# A helical minibinder against UDP-N-acetylenolpyruvoylglucosamine reductase

The binder covered a surface of bacterial UDP-N-acetylenolpyruvoylglucosamine reductase formed by the last helix of the target chain and neighbouring loops and strands, where exposed hydrophobic side chains lay among lysines. All structures and binding outcomes here came from computational prediction, and none was measured experimentally.

Target sequence: MATFQIKEKMFSLGGKFTITDLTGLPCYHVEGSLFPLPKTFKVFDEEEHLISQIEKKVLSFLPKFNVTLANGNHFTIKKDFSFLKPHYTIEDLDMEVKGNFWDMDFQLLKDNQVIANISQQWFRMTSTYQVEVYSETYNDLTISLVIAIDYVKELEKNASN

Starting binder, 63 residues: SKKEAIKEATRTFKTRLSKQLSKLDEAIRNGSSPDEIEFILDVIPMVFYLYARELMKILAAPN

Predicted structure:
Amino acid sequence: MATFQIKEKMFSLGGKFTITDLTGLPCYHVEGSLFPLPKTFKVFDEEEHLISQIEKKVLSFLPKFNVTLANGNHFTIKKDFSFLKPHYTIEDLDMEVKGNFWDMDFQLLKDNQVIANISQQWFRMTSTYQVEVYSETYNDLTISLVIAIDYVKELEKNASN
Amino acid sequence: SKKEAIKEATRTFKTRLSKQLSKLDEAIRNGSSPDEIEFILDVIPMVFYLYARELMKILAAPN
């Protein structure tokens, strides 16, 4: 079981940040790309191995991301249109999501087993996301998923003020 | 009324879009980093999405 912290607003225009454990020890380093499009985020572990690449699709009305893991597995995250509340779809991933993506308060399930729990926490006047992963084989996938969702949330926050 | 709600949603959309266009203009003139400019360009489609969503909510309302 591993627990990670992601500070809210880490996408403040640079796209470079570090993800830590509960003690503040660095676990992942994220680097955002510049032109040419499409926008990508490369995720590295503490040994500088590339563990995933998250690519935002260009010319999509709603946000859509292709995520490619180092093991060759890939999945797609897209925001679906919903006038009642925000909704995300994860394609090509054999997992279910229970909870509220928009509030960053949800669980990932595989074969009816909870593999990760994501929640929003306050730490020293700063909102953080706590990511608990119960099986280490899903650390890289879960972290990559949370990064993509957090980017969409940051875009929506800036669009609404 | 739905007519008044649509009018207000449109005003909000225009204000939000104008704000992002001003940010973009300022960023270009000040030589801001490419990352900052890309972020603003990614925000602009979200402004359109929020407007469309609000309009659909108004039109689906039971009154």
């Amino acid at each position: 079981m591993a627990t990670f912290q992601i500070k809210e607003k880490m996408f403040s225009l640079g796209g470079k940040f570090t993800i830590t454990d509960l003690t503040g020890l660095p676990c992942y380093h994220v680097e955002g790309s510049l032109f040419p499009l499409p926008k990508t985020f490369k995720v590295f572990d503490e040994e500088e191995h590339l563990i995933s690449q998250i690519e935002k699709k260009v010319l999509s009305f709603l946000p859509k991301f292709n995520v490619t893991l180092a093991n060759g597995n890939h999945f797609t995250i897209k925001k679906d249109f919903s006038f009642l509340k925000p909704h995300y779809t994860i394609e090509d991933l054999d997992m279910e999501v229970k909870g509220n993506f928009w509030d960053m308060d949800f669980q990932l399930l595989k074969d009816n087993q909870v593999i990760a729990n994501i929640s929003q926490q306050w730490f020293r006047m700063t909102s953080t996301y706590q990511v608990e992963v119960y099986s280490e084989t899903y650390n890289d996938l879960t972290i990559s998923l949370v990064i993509a969702i957090d980017y969409v949330k940051e875009l929506e926050k800036n669009a609404s003020n | 009324s739905k007519k008044e709600a649509i009018k207000e949603a449109t005003r909000t959309f225009k204000t939000r879009l104008s704000k992002q266009l001003s940010k973009l203009d300022e960023a270009i003139r000040n030589g801001s980093s490419p990352d900052e400019i890309e972020f603003i360009l990614d925000v602009i489609p979200m402004v359109f999405y929020l407007y469309a969503r609000e309009l659909m909510k108004i039109l689906a309302a039971p009154n």

The binder's second helix made most of the contacts, while its first reached the target's C-terminal end. Each variant was built on the best design so far, the current lead, and compared with it.

## Along the target's terminal helix

R16M/D35Y/F39D/V43W replaced binder residues that touched target Ser160 (Arg16), Leu34 and Lys39 (Asp35), and the helix around Leu155 (Phe39 and Val43). The variant was a far poorer predicted binder and could not be placed reliably. A carboxylate facing target Leu155 may have been costly, though any of the mutations could have contributed.

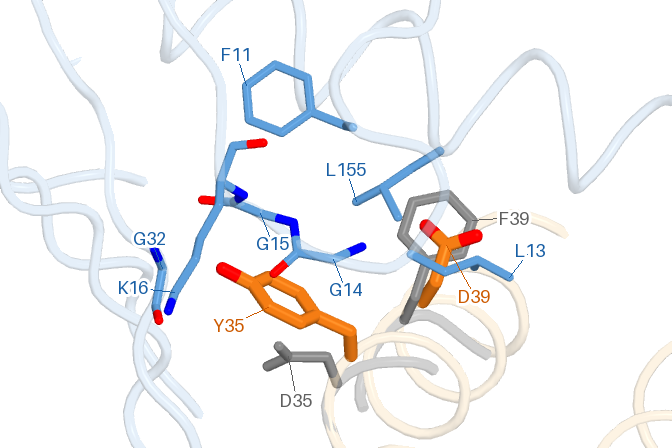
D35Y/F39D laid onto the earlier pose, with old side chains gray, new ones orange, and target residues including Phe11, Leu13 and Leu155 blue. Here and below, any dashes link polar atoms that lie close in one sampled model; the text follows the consensus of the predictions, so the two can differ.

In R16T/P34I/R53M/M56Y, Arg16 had hydrogen-bonded to target Ser160, Pro34 had lacked a steady partner, and Arg53 and Met56 had rested on target Phe81. The result was a poorer predicted binder. Met53 and Tyr56 reached target Leu62 and Phe61, respectively, but binder Asp42 lost its salt bridge to target Lys56, perhaps outweighing that packing.

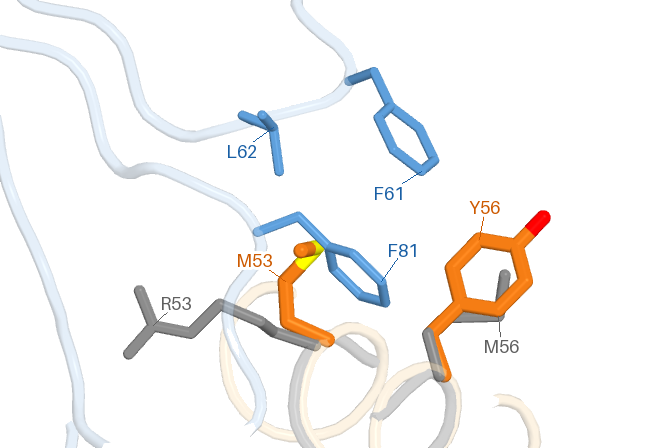
R53M/M56Y near target Phe61, Leu62 and Phe81, with the old binder laid onto the new pose.

R16K/K23R/D35E/M46F combined charge-preserving swaps beside target Ser160, Asn158 and Lys39 with replacement of Met46, which nestled among target Pro63, Leu155, Glu156 and Ala159. Predicted binding was far poorer, and no dependable pose emerged. A rigid ring possibly fitted badly where methionine could bend.

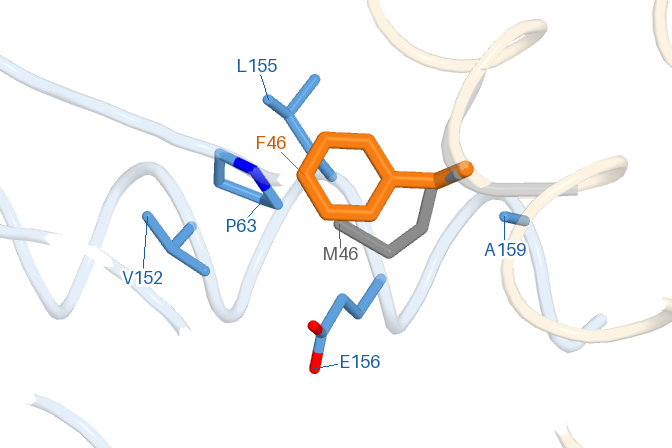
M46F among target Pro63, Leu155, Glu156 and Ala159.

L50A trimmed a leucine lying against target Ala159 and Ser160. This gave a better predicted binder, which became the current lead. Ala50 made no consistent contact, but binder Pro34 and Glu38 gained target Pro36, and binder Arg53 no longer sat near the like charge of target Lys79. The smaller side chain probably let the helix settle differently.

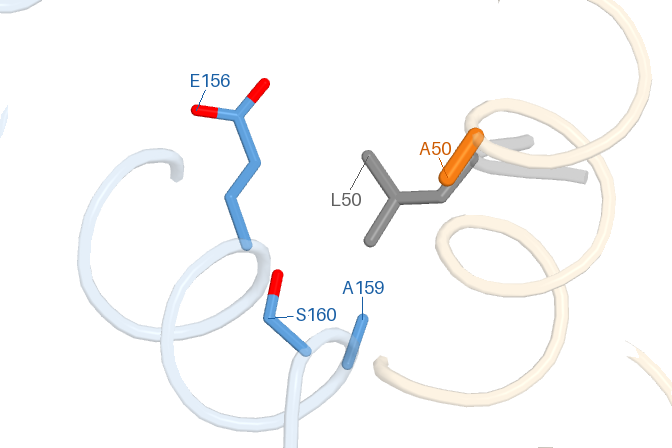
L50A beside target Glu156, Ala159 and Ser160.

## The loops at either end of the site

D35E/E38D/F39Y/R53K altered the acids facing target Lys39, the ring on target Leu155, and Arg53, now hydrogen-bonded to the target backbone from Ser82 to Leu84. It proved a far poorer predicted binder. Asp38 paired with target Lys39 and Tyr39 hydrogen-bonded to target Asn158, but Glu35 only grazed the surface and Lys53 had no lasting partner. Lysine probably could not reproduce arginine's spread of hydrogen bonds.

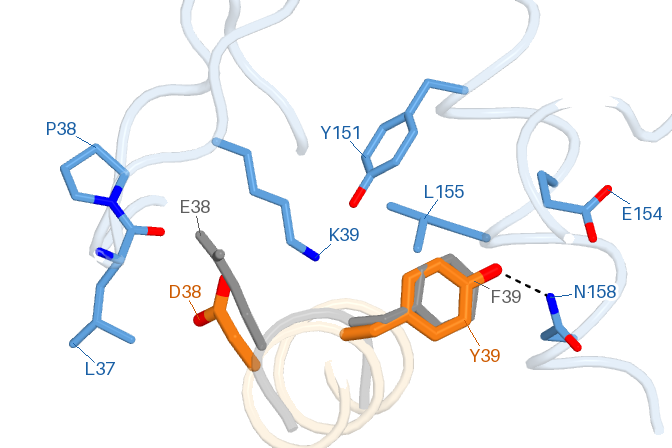
F39Y/E38D near target Lys39, Tyr151, Leu155 and Asn158.

D35E/P45F/V47A/R53K repeated the mutations at Asp35 and Arg53, while changing Pro45, which brushed target Phe61, and Val47, which touched target Ala159. Predicted binding was again far poorer. Phe45 lay against target Phe61 and Glu35 kept the salt bridge to target Lys39, but Ala47 and Lys53 scarcely reached the target, losses that may have dominated.

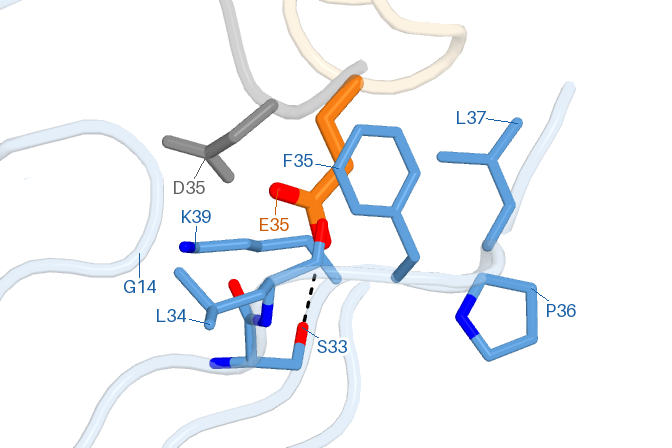
D35E beside target Ser33, Leu34 and Lys39.

E36L/E38D/F39Y/A52R changed residues that skimmed target Leu13, bonded to the backbone of target Leu37 and Lys39, covered target Leu155, and met target Phe81, respectively. This was a far poorer predicted binder. With no trustworthy placement, the contacts offered no explanation.

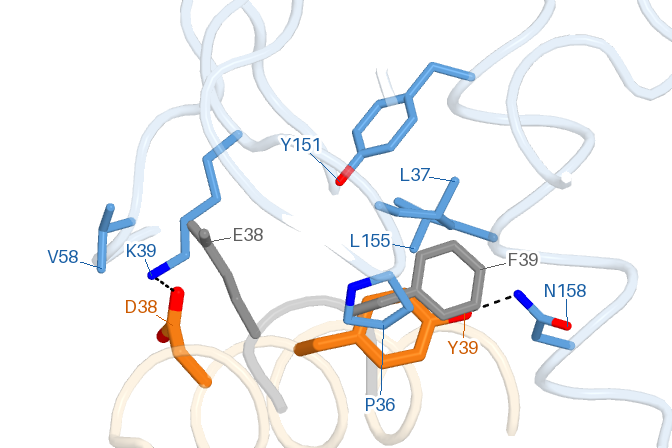
F39Y/E38D with target Leu37, Lys39, Tyr151 and Leu155.

E38D/Y49W/A50L/R53Y shortened the acid on the target's Leu37 loop and restored leucine in place of the contact-free Ala50. It also replaced Tyr49, set among target Phe61, Leu62, Lys79 and Phe81, and the backbone-binding Arg53. A better predicted binder resulted, and it became the current lead.

Trp49 kept those neighbours and added target Pro86. Tyr53 lay against target Phe81, Leu84, Lys85 and Pro86 and hydrogen-bonded to the Leu84 backbone. Asp38 still held the backbone of target Leu37, and Leu50 returned to target Ala159. Broader aromatic coverage plausibly drove the gain, although no mutation was tested alone.

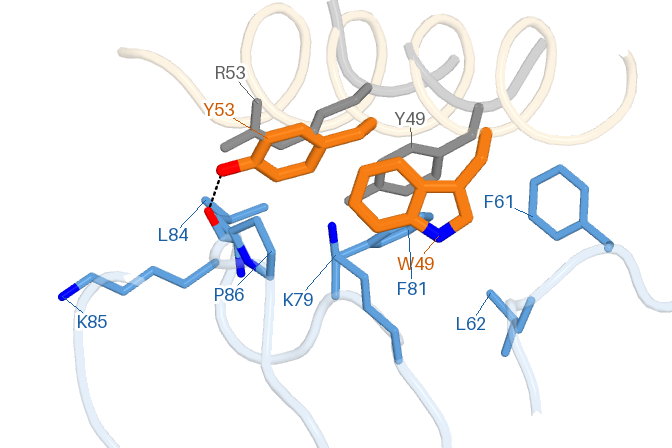
Y49W/R53Y against target Phe61, Leu62, Phe81, Leu84 and Pro86.

## The middle of the interface

D42E lengthened the acid that formed a salt bridge with target Lys56 and a hydrogen bond with target Tyr151. The variant was a poorer predicted binder. Glu42 retained both interactions, but binder Asp35 lost its bond to the target Phe35 backbone and binder Phe39 left target Leu34. Accommodating the extra methylene apparently disturbed these neighbours.

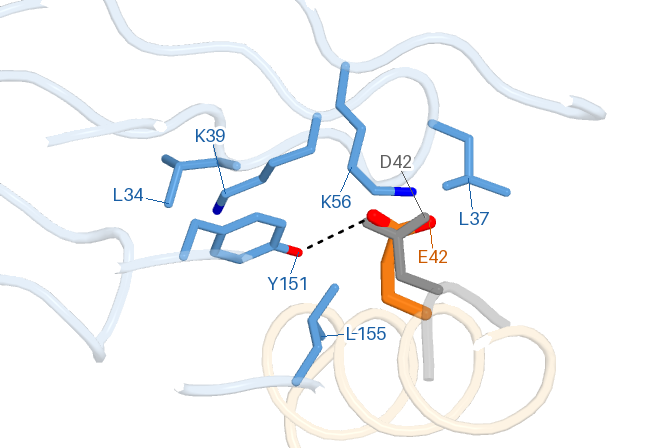
D42E among target Leu37, Lys56, Tyr151 and Leu155.

P34A/D42E/Y53F/A60E paired that mutation with changes to Pro34, on target Phe35, and to Tyr53 and Ala60, both on target Leu84. Predicted binding came out far poorer. Glu60 still touched Leu84, but Ala34 disengaged, Glu42 lacked the bond to target Tyr151, and Phe53 made none to the target backbone. Several losses probably added up.

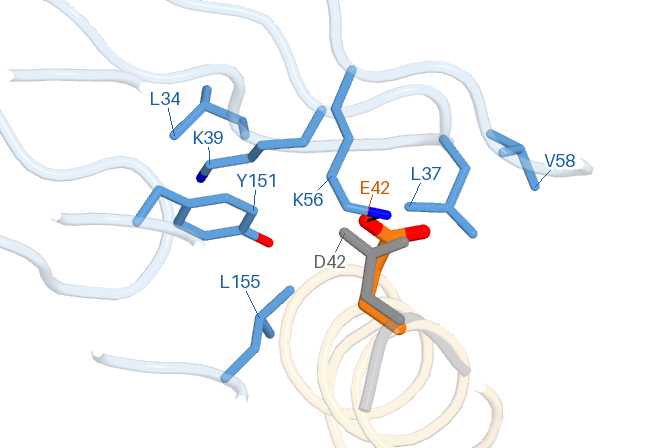
D42E with target Lys39, Lys56, Tyr151 and Leu155.

R16M/P34W/D42F/Y53V replaced the binder's partners for target Ser160, Phe35, Lys56 and the Phe81 patch. It yielded a far poorer predicted binder with no reliable pose. Removing both the salt-bridging acid and the tyrosine ring was a plausible cause.

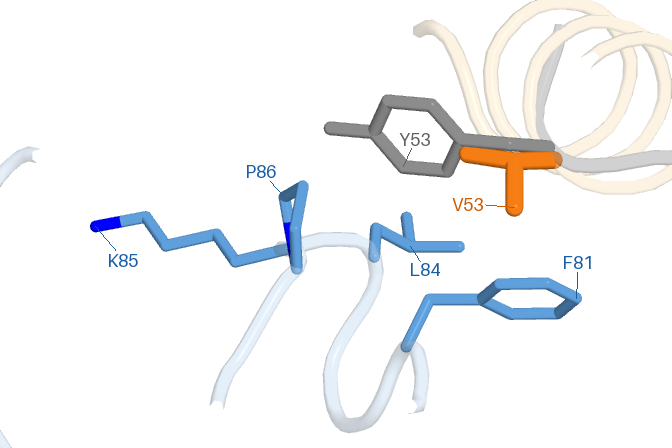
Y53V laid onto the earlier pose, beside target Phe81, Leu84, Lys85 and Pro86.

V47I added a single carbon to a side chain touching target Ala159. That made a far poorer predicted binder. Ile47 still met Ala159, but the binder shifted, and its Lys19 and Gln20 lost hydrogen bonds to the backbone of target Asn161 and Asn158. There seemed to be little spare room here.

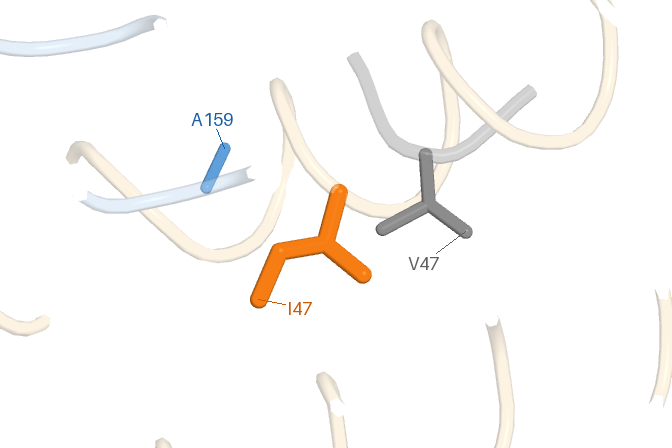
V47I against target Ala159.

F39M exchanged the ring spanning target Leu34, Glu154, Leu155 and Asn158 for a flexible chain. Predicted binding was poorer. Met39 touched only target Tyr151, and binder Asp35 and Asp38 lost their bonds to the target backbone, suggesting that the ring had helped seat the binder between loop and helix.

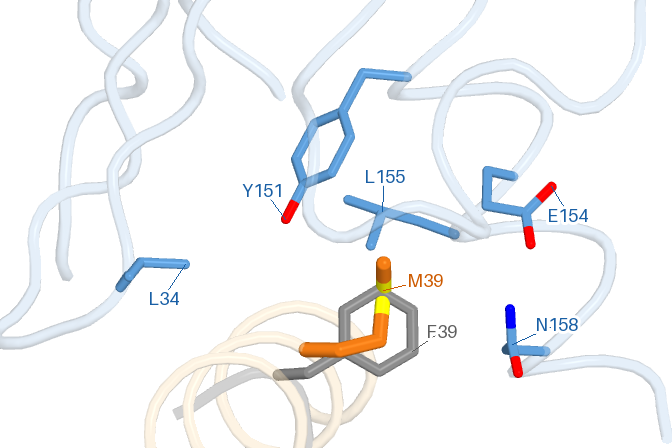
F39M among target Leu34, Tyr151, Glu154, Leu155 and Asn158.

## The rim and its neighbours

R16Q removed the charge from a first-helix residue resting on target Ser160. The outcome was a far poorer predicted binder. Gln16 hydrogen-bonded to the Ser160 backbone and touched target Asn161, but the binder moved and lost its bonds to target Phe35 and Leu37. The local gain may have come at the expense of the overall fit.

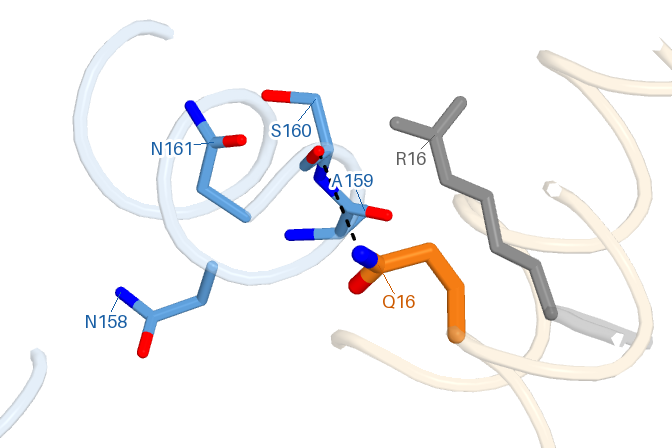
R16Q beside target Asn158, Ala159, Ser160 and Asn161.

D35V put a hydrophobic side chain where aspartate had touched target Leu34 and bonded to the target Phe35 backbone. It was a poorer predicted binder. Valine contacted target Gly14 and Leu34, but its side chain could not hydrogen-bond, and binder Asp38 also released target Leu37, probably loosening the hold on this loop.

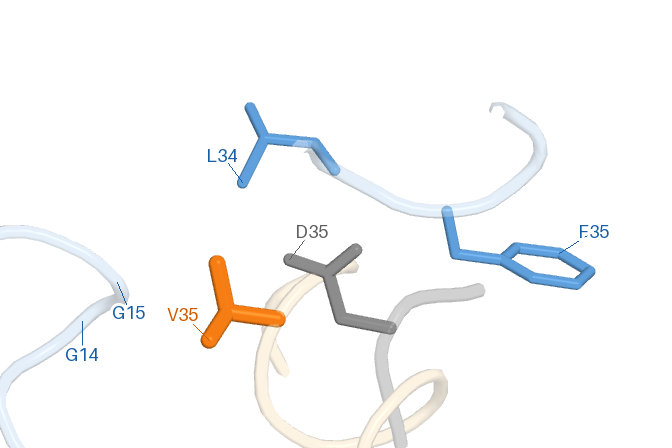
D35V near target Gly14, Leu34 and Phe35.

P45F, now alone, replaced a proline that just reached target Ser60. Predicted binding was poorer than for the current lead. Phe45 met target Val58 in a shifted pose lacking the bonds to target Phe35 and Leu37. Added bulk or altered helix geometry could have caused the movement.

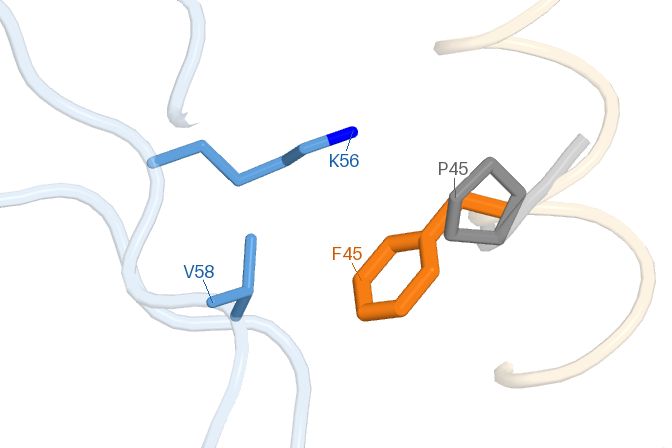
P45F near target Lys56 and Val58, with the old binder laid onto the new pose.

D38Y/D42F/Y53F/M56W placed aromatics where acids had engaged target Leu37 and Lys56, and changed two residues lying on target Phe81 and Leu84. This far poorer predicted binder could not be positioned with confidence. Extra hydrophobic bulk presumably failed to replace the polar anchors.

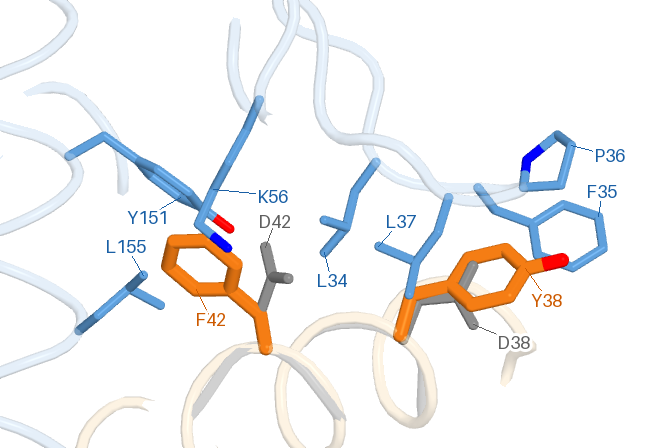
D38Y/D42F laid onto the earlier pose, near target Phe35, Leu37, Lys56 and Tyr151.

## The whole interface

The best design was the E38D/Y49W/A50L/R53Y variant, which differed from the start only by E38D/Y49W/R53Y because Leu50 had been restored. It was a far better predicted binder than the starting design, with a moderately confident modelled interface.

Final sequence: SKKEAIKEATRTFKTRLSKQLSKLDEAIRNGSSPDEIDFILDVIPMVFWLYAYELMKILAAPN

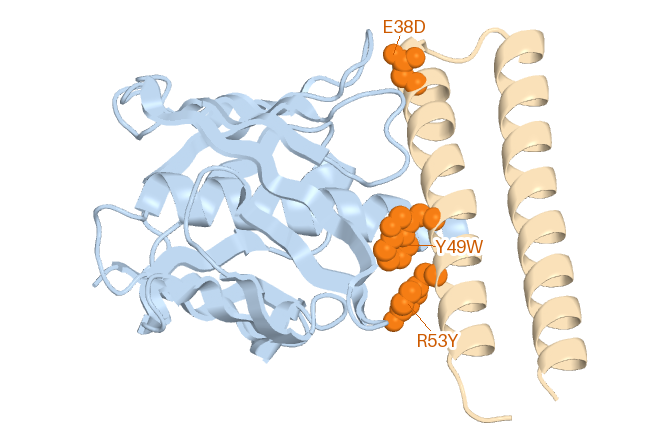
The final complex, with the target pale blue, the binder pale orange and the E38D/Y49W/R53Y side chains as orange spheres.

The predictions favored a binder with broad aromatics, Trp49 and a hydrogen-bonding Tyr53, over the target's Phe81 and Pro86 patch, although these arrived together with other mutations. They also favored short acids: Asp42 for target Lys56 and Tyr151, and Asp35 and Asp38 for the backbone of target Phe35 and Leu37. Along the target's terminal helix, they favored keeping the binder's Phe39 ring, its modestly sized hydrophobic Val43, Met46 and Val47, and Arg16 at the edge.

The changes to avoid, on these predictions, were lengthening or removing the acid at binder position 42, making position 35 hydrophobic, and adding bulk at 45 or 47. A new local contact seldom paid off when the binder lost its hydrogen bonds to the target backbone elsewhere.